The target is chorismate mutase from an Alphaproteobacteria bacterium.

Target sequence: MKELTPLRKKIDALDDQIIDLLGQRLGIIHEVSVIKAQQDIAPVLEDRVIQVRERAVQRAVALGYDADFIRGLYQDLIDYSCHVEQSYKDKNNKALHIQKDQA

Starting nanobody, numbered sequentially along the chain: EVQLVESGGGLVQTGGSLRLSCTASGSTSNIFLLGWYRQVPGTQYELVAGIFSTGSIYYEDSVKGRFTISRDNAKNTLYLQMNSLKPEDTGMYYCAGVDGLTVDYSWGQGTQVTVSS

Structure prediction before any mutation:
């Protein structure tokens, strides 16, 4: 127990940094969501999805991670991001129709 | 929940200026985009300018260089400085906030901007 406490503190600090970076990434996804909606660009671009995922896998394998683990992790992250983008697109279109009816 | 109240609209000559204000009450901590939409007669609503929670700013192409959006966090107020106004800018201007989790919109009541020739 005593020997694990300092290592658990180190893991907690790293996990905090990971969550902070995910938050920063989500902020950028929000900006992307607006740009794509304004330019009528689809949320899911298959070539870009593959590029993002496989780039992450390549870098993580060089650090000693299992490729399938990282591929799954990044696929979940990408799926969440695409869901955010689609939700914005759907809600933006709906908001425009609602305001038109009330004008 | 957030409530938004706009002010500052009016009648102005071509080339004139107006400053719109939007005061928020309630929490804006979950809002990822706080901005101005407008409805120009005969058109759909469009996002004119917005401030993201990241601090980044969006402008629609037709207003770049003429409009400036800013935020005073101490007053919970969003501003739109509208310079070099054109008749095409005539419309109802709405302050809106978009929730980052739900993507639900909160709308103000709107303020009319009319630009005469």
């Amino acid at each position: 127990m005593k020997e694990l406490t300092p290592l658990r503190k180190k893991i907690d600090a790293l996990d905090d940094q990971i969550i902070d970076l995910l938050g920063q990434r989500l902020g950028i996804i929000h900006e992307v969501s607006v740009i794509k909606a304004q330019q009528d660009i689809a949320p899911v671009l298959e070539d870009r999805v593959i590029q993002v995922r496989e780039r992450a896998v390549q870098r993580a394998v060089a650090l000693g991670y299992d490729a399938d683990f990282i591929r799954g992790l990044y696929q979940d992250l990408i799926d969440y991001s695409c869901h955010v983008e689609q939700s914005y697109k759907d809600k933006n279109n709906k908001a425009l129709h609602i305001q038109k009816d009330q004008a | 929940e957030v409530q938004l109240v706009e002010s500052g609209g009016g009648l102005v000559q071509t080339g004139g200026s107006l400053r719109l204000s939007c005061t928020a009450s309630g929490s804006t901590s979950n809002i990822f985009l706080l901005g101005w939409y407008r409805q120009v007669p005969g058109t759909q609503y469009e996002l004119v300018a917005g401030i993201f929670s990241t601090g980044s700013i969006y402008y629609e192409d037709s207003v770049k260089g003429r409009f400036t959006i800013s935020r005073d966090n101490a007053k919970n107020t969003l501003y739109l400085q509208m310079n070099s106004l054109k008749p095409e800018d005539t419309g109802m201007y709405y302050c809106a906030g978009v929730d980052g989790l739900t993507v639900d919109y909160s709308w103000g009541q709107g303020t009319q901007v009319t630009v005469s020739s």

Every structure and binding outcome here comes from computational prediction, not from measurement.

## Phe52 to Tyr

Does changing the binder's Phe52 to Tyr help or harm binding? It is predicted to harm it badly. In the starting design, our first parent, this CDR2 ring rests against the target's Glu31 and Val34. With tyrosine, no reliable binding pose emerges. The added hydroxyl may be hard to accommodate, though without a pose that remains a guess.

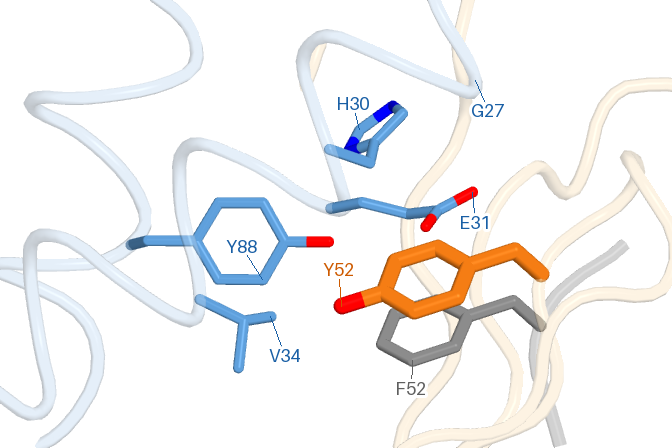
Phe52 to Tyr near Glu31 and Val34, with the old side chain in gray, the new one in orange and target residues in blue. Here and below, any dashes link polar atoms that lie close in one sampled model; only those that persist from model to model count as bonds in the text.

## Tyr105 to Phe

How does Tyr105 to Phe, in the binder's CDR3, look for binding? Promising: predicted binding improves. Tyrosine lies against the target's Lys91, Asn92 and Ala95 and hydrogen-bonds to Asn92. Phenylalanine gives up that bond but keeps those neighbors and adds the target's Tyr88, while the binder's Tyr37 takes over bonding to Asn92. The ring seems to matter more here than the hydroxyl. This design becomes the parent.

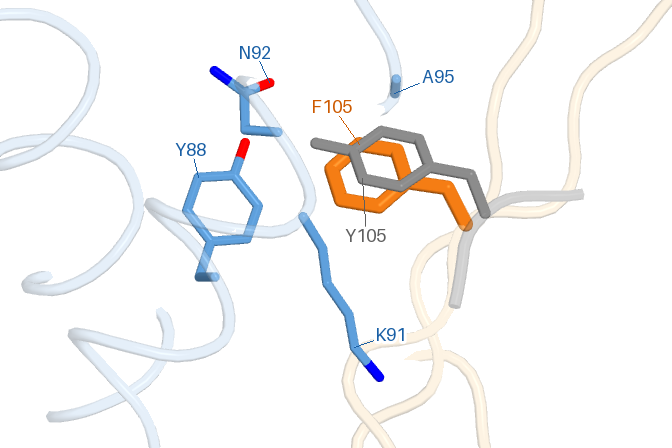
Tyr105 to Phe beside the target's Tyr88, Lys91, Asn92 and Ala95.

## Gly100 to Thr

Would Gly100 to Thr hurt how this binder sticks? No, the prediction shows no real effect. This CDR3 glycine hydrogen-bonds through its backbone to the target's His30, whereas threonine leans against that histidine. One contact apparently compensates for the other, and the parent keeps glycine.

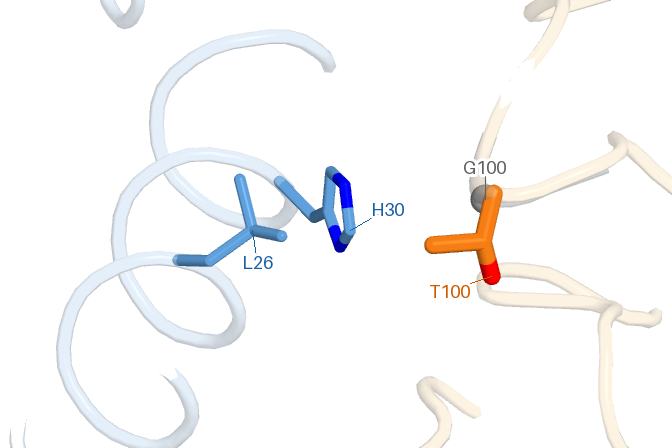
Gly100 to Thr near the target's Leu26 and His30.

## Val98 to Ser

Would Val98 to Ser be a step backward for this binder? Yes, predicted binding worsens sharply. The CDR3 valine sits against the target's Tyr88, but serine hydrogen-bonds to the target's His30 instead, and the pose shifts.

The binder's Phe32 leaves Tyr88 and picks up the target's Leu26 and Gly27, while the binder's Tyr37 loses its hydrogen bonds to Tyr88 and Asn92. Valine's nonpolar contact probably helps seat the nanobody in a way the new polar bond cannot.

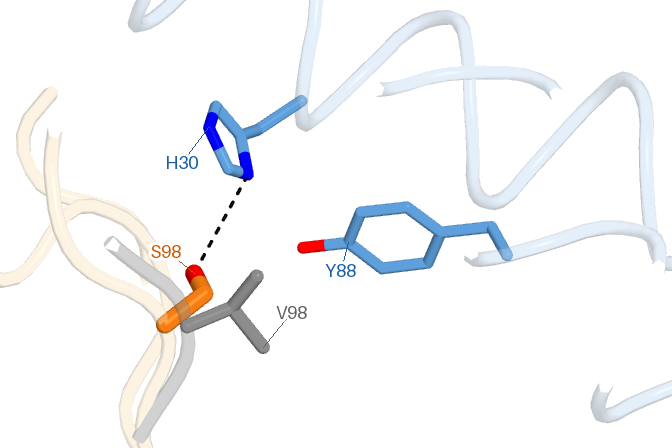
Val98 to Ser near the target's His30 and Tyr88, with the old binder laid onto the new pose.

## Tyr58 to Thr

With Tyr58 changed to Thr, is the binder stronger or weaker? Weaker, by prediction. The CDR2 tyrosine reaches the target's Gln38, while threonine makes no lasting contact with the target. It is probably too short to span the gap, and tyrosine stays.

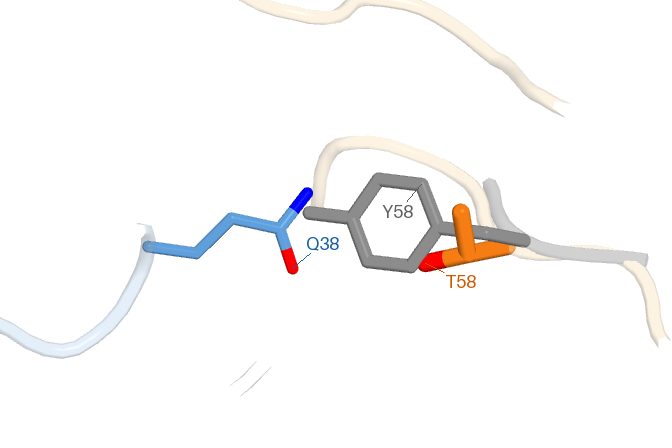
Tyr58 to Thr near the target's Gln38.

## Asp104 to Phe

Should the design with Asp104 changed to Phe bind worse than the parent? Yes, it is expected to. This CDR3 aspartate forms a salt bridge with the target's Lys91. Phenylalanine has no charge to offer and finds no stable contact of its own. The pose also moves, drawing the binder's Phe32 off the target's Tyr88 and breaking the hydrogen bonds from the binder's Tyr37. The charge pair may help hold the loop in position.

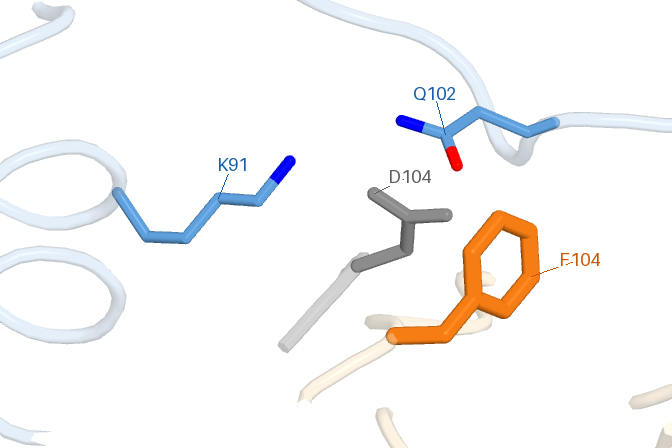
Asp104 to Phe with the target's Lys91 and Gln102.

## Phe32 to Thr

Does Phe32 to Thr help or harm the binder? The prediction is severe harm. This CDR1 ring touches the target's His30, Val34 and Tyr88, bridging helical stretches far apart in sequence. With threonine, the binder has no convincing pose. A small polar side chain presumably cannot fill the space between them.

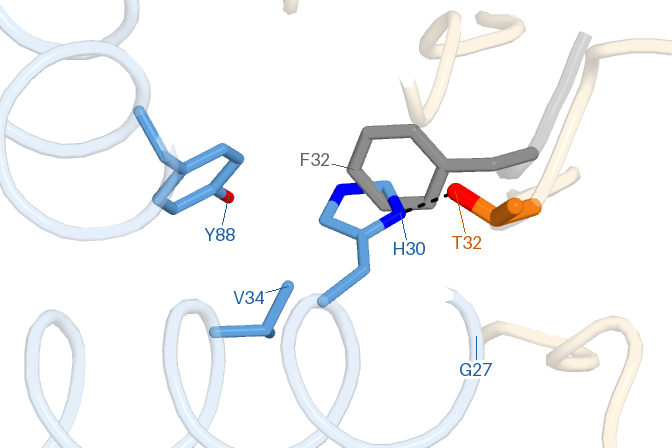
Phe32 to Thr among the target's Gly27, His30, Val34 and Tyr88.

## Asp104 to Tyr

How does the binder's Asp104 to Tyr look? Poor; predicted binding deteriorates. Where aspartate pairs with the target's Lys91, tyrosine only grazes it. A hydroxyl can accept a hydrogen bond, but it is neutral. Both aromatic replacements lose ground, which suggests that charge is what counts here, and aspartate stays.

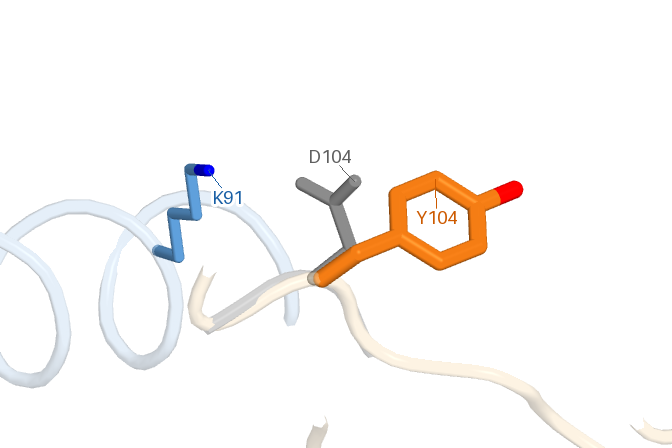
Asp104 to Tyr beside the target's Lys91.

## Thr102 to Ile

Would Thr102 to Ile, in CDR3, hurt the binder's grip? Yes, it is predicted to. Threonine's backbone hydrogen-bonds to the target's Lys91, while isoleucine has no consistent target contact. The bonds from the binder's Tyr37 to Asn92 and from its Gly100 to His30 also vanish. Isoleucine has the same backbone atoms, so the effect is probably indirect, perhaps through the loop's shape.

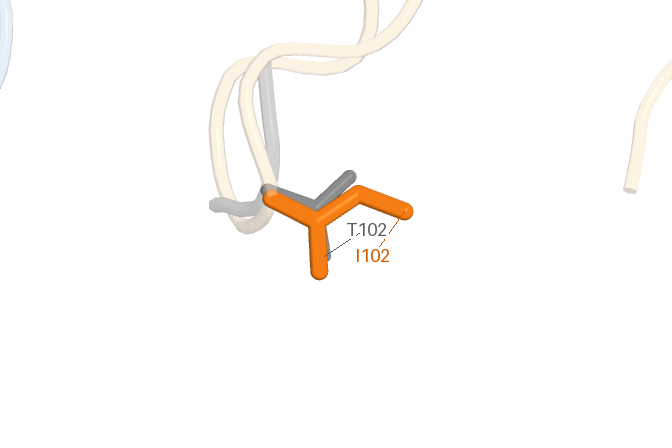
Thr102 to Ile, with no target residue close enough to be drawn.

## Tyr58 to Ser

Is Tyr58 to Ser a step backward for the binder? Yes, modelled binding worsens. Like threonine, serine loses the contact with the target's Gln38 and settles on no other. Both retain a hydroxyl, so the likely missing ingredient is the reach and broad surface of tyrosine's ring.

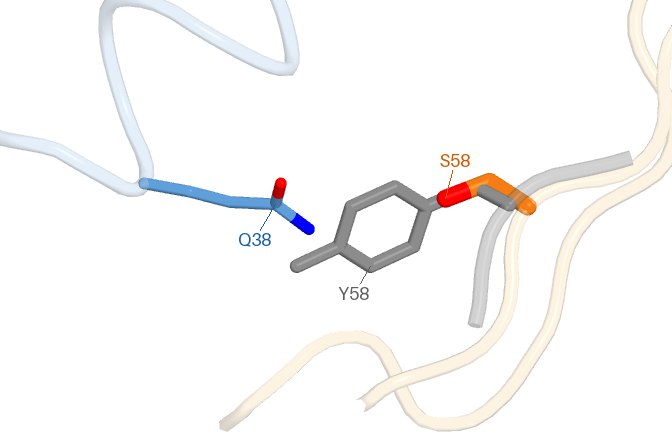
Tyr58 to Ser near the target's Gln38.

## Val103 to Phe

Does Val103 to Phe make a stronger or weaker binder? A stronger one, in the prediction. The CDR3 valine nestles against the target's Ser87, Tyr88 and Lys91. Phenylalanine keeps them all and extends to the target's Val84, a natural partner for a nonpolar ring.

The binder's Tyr37 loses its hydrogen bonds to Tyr88 and Asn92, and its Thr102 loses the backbone bond to Lys91. The extra packing apparently outweighs those losses. This design becomes the parent, carrying both Phe103 and Phe105.

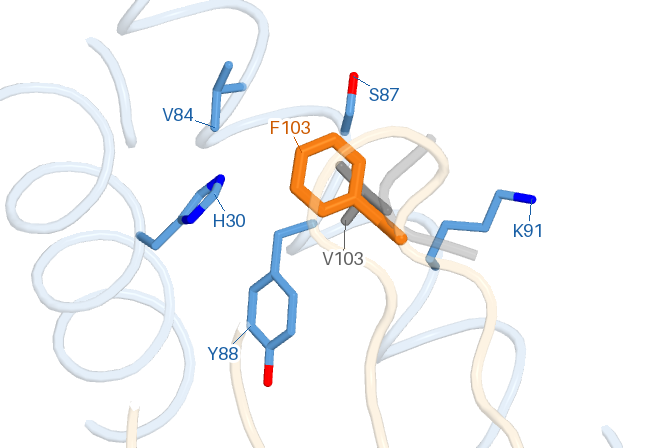
Val103 to Phe against the target's Val84, Ser87, Tyr88 and Lys91.

## Phe32 to Val

Should changing the binder's Phe32 to Val leave it worse off than the new parent? Yes, predicted binding is far worse. Valine still touches the target's His30 but no longer reaches Val34 or Tyr88. The binder's Leu33 picks up Val34, while its Tyr58 lets go of the target's Gln38. Being hydrophobic does not appear sufficient here without the size of the ring.

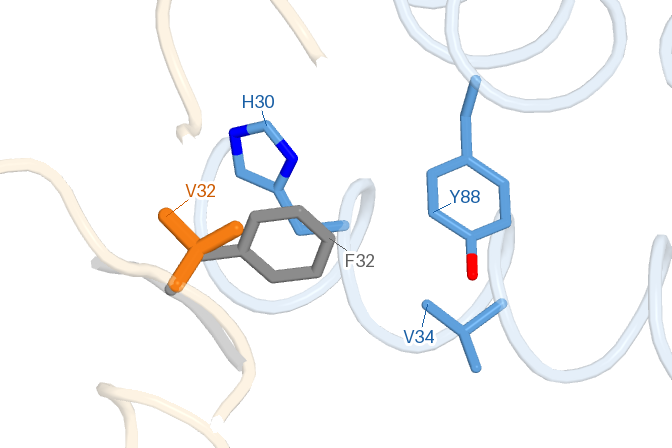
Phe32 to Val with the target's His30, Val34 and Tyr88.

## Gly100 to Thr with Phe103 in place

Does Gly100 to Thr help or harm this parent? Neither, really, according to the prediction. Glycine's backbone bond to the target's His30 gives way to a faint brush from threonine, and the binder's Tyr58 loses touch with the target's Ile35. These losses apparently cost little, but nothing is gained, so glycine stays.

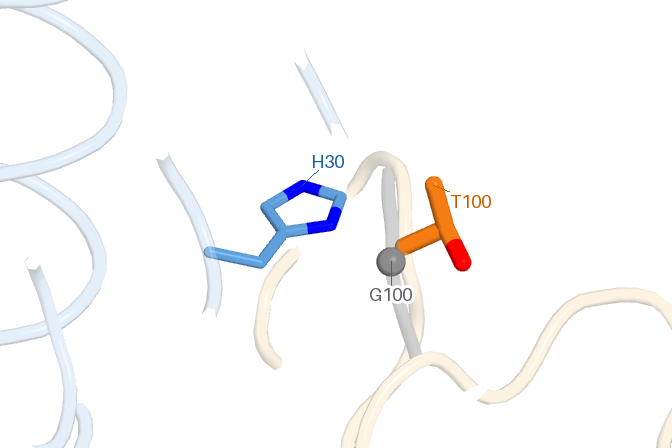
Gly100 to Thr beside the target's His30.

## Phe32 to Glu

How does the binder's Phe32 to Glu look for binding? Very poor; predicted binding falls steeply. Glutamate retains the target's His30 but loses Val34 and Tyr88. The binder's Tyr58 also stops packing against Gln38, and its Phe105 parts from Tyr88. A charge is likely unwelcome here, but neutral threonine and valine fare badly too, so losing the ring is the simplest shared explanation.

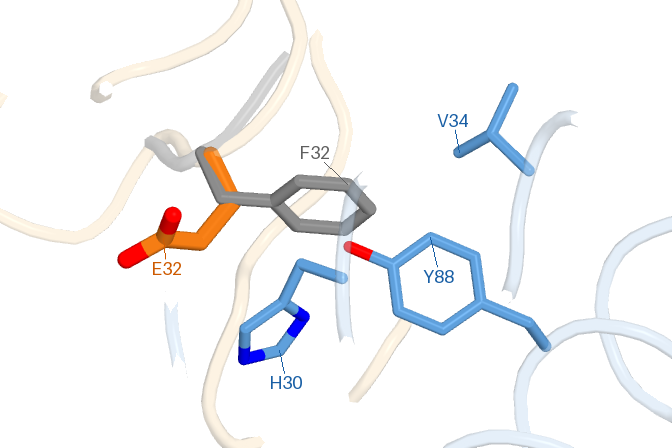
Phe32 to Glu with the target's His30, Val34 and Tyr88.

## Phe103 to Leu

Would Phe103 to Leu hurt how the binder sticks? Yes, it is expected to. Leucine holds on to the target's Ser87 and Tyr88 but misses Val84 and Lys91. Hydrogen bonds return from the binder's Tyr37 to Tyr88 and from its Thr102 to Lys91, yet they do not make up the difference. As with valine, the smaller side chain seems to cover too little of the helix.

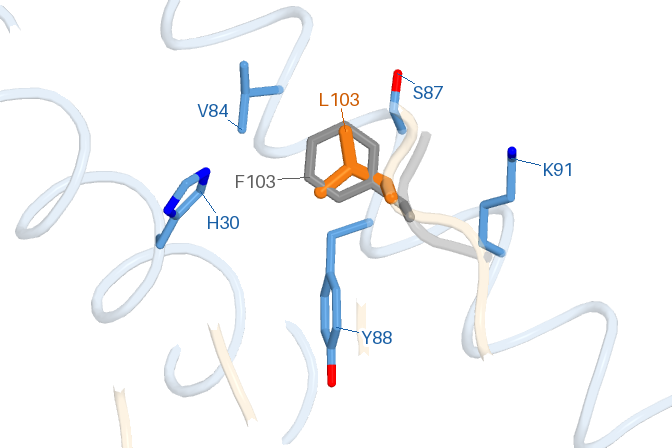
Phe103 to Leu near the target's Val84, Ser87, Tyr88 and Lys91.

## Phe105 to Leu

Would Phe105 to Leu be a step backward for the binder? Yes, computed binding worsens. The ring lies along the target's Tyr88, Lys91, Asn92 and Ala95, whereas leucine keeps no dependable contact. The binder's Tyr58 also loses the target's Ile35. Since both tyrosine and phenylalanine engage this patch, a flat aromatic face seems to be what fits.

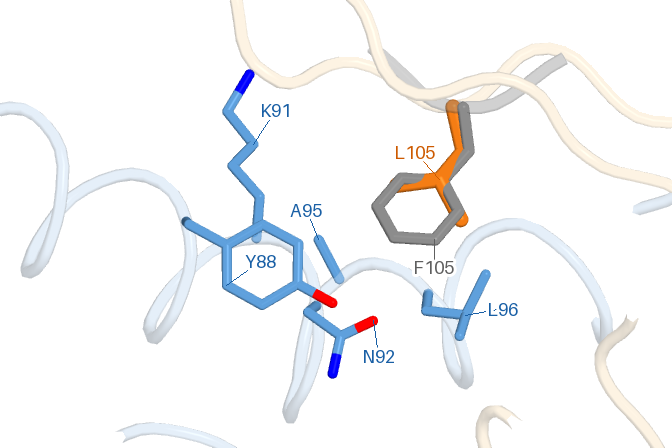
Phe105 to Leu beside the target's Tyr88, Lys91, Asn92 and Ala95.

## What this target wants

The best design carries two substitutions, Val103 to Phe and Tyr105 to Phe. It is predicted to bind far better than the starting nanobody, with moderate confidence in the modelled interface.

Final sequence: EVQLVESGGGLVQTGGSLRLSCTASGSTSNIFLLGWYRQVPGTQYELVAGIFSTGSIYYEDSVKGRFTISRDNAKNTLYLQMNSLKPEDTGMYYCAGVDGLTFDFSWGQGTQVTVSS

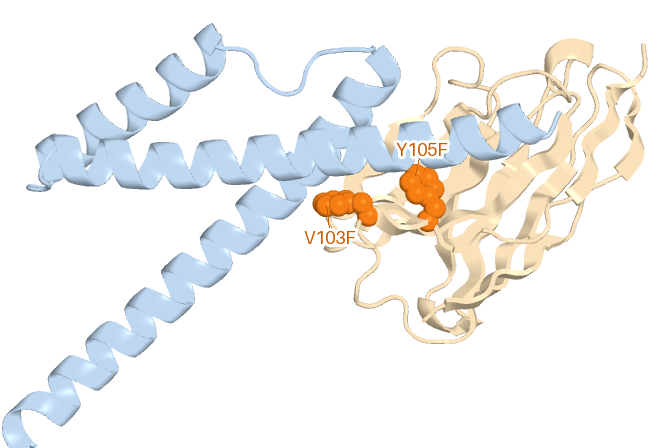
The final complex, with the target in pale blue, the binder in pale orange and the side chains that differ from the start as orange spheres.

The predictions favor nonpolar packing around the target's Tyr88, which the binder's Phe32, Val98, Phe103 and Phe105 all touch. Phe32 bridges to the target's His30 and Val34, Phe103 extends to Val84, and Phe105 runs along to Ala95. Phenylalanine is the best residue tried at each of those ring positions, even where it costs hydrogen bonds.

Elsewhere on the binder, they favor Phe52 against the target's Glu31 and Val34, a long side chain like Tyr58 to reach Gln38, and a negative charge at 104 to pair with Lys91. Threonine is preferred to isoleucine at 102, while 100 accepts either glycine or threonine.

The predictions argue most strongly against replacing the binder's Phe32 with a smaller or charged residue, adding a hydroxyl to Phe52, or swapping Val98 for serine. They also discourage shortening Tyr58, trading Asp104 for an aromatic residue, and using leucine in place of the rings at 103 and 105.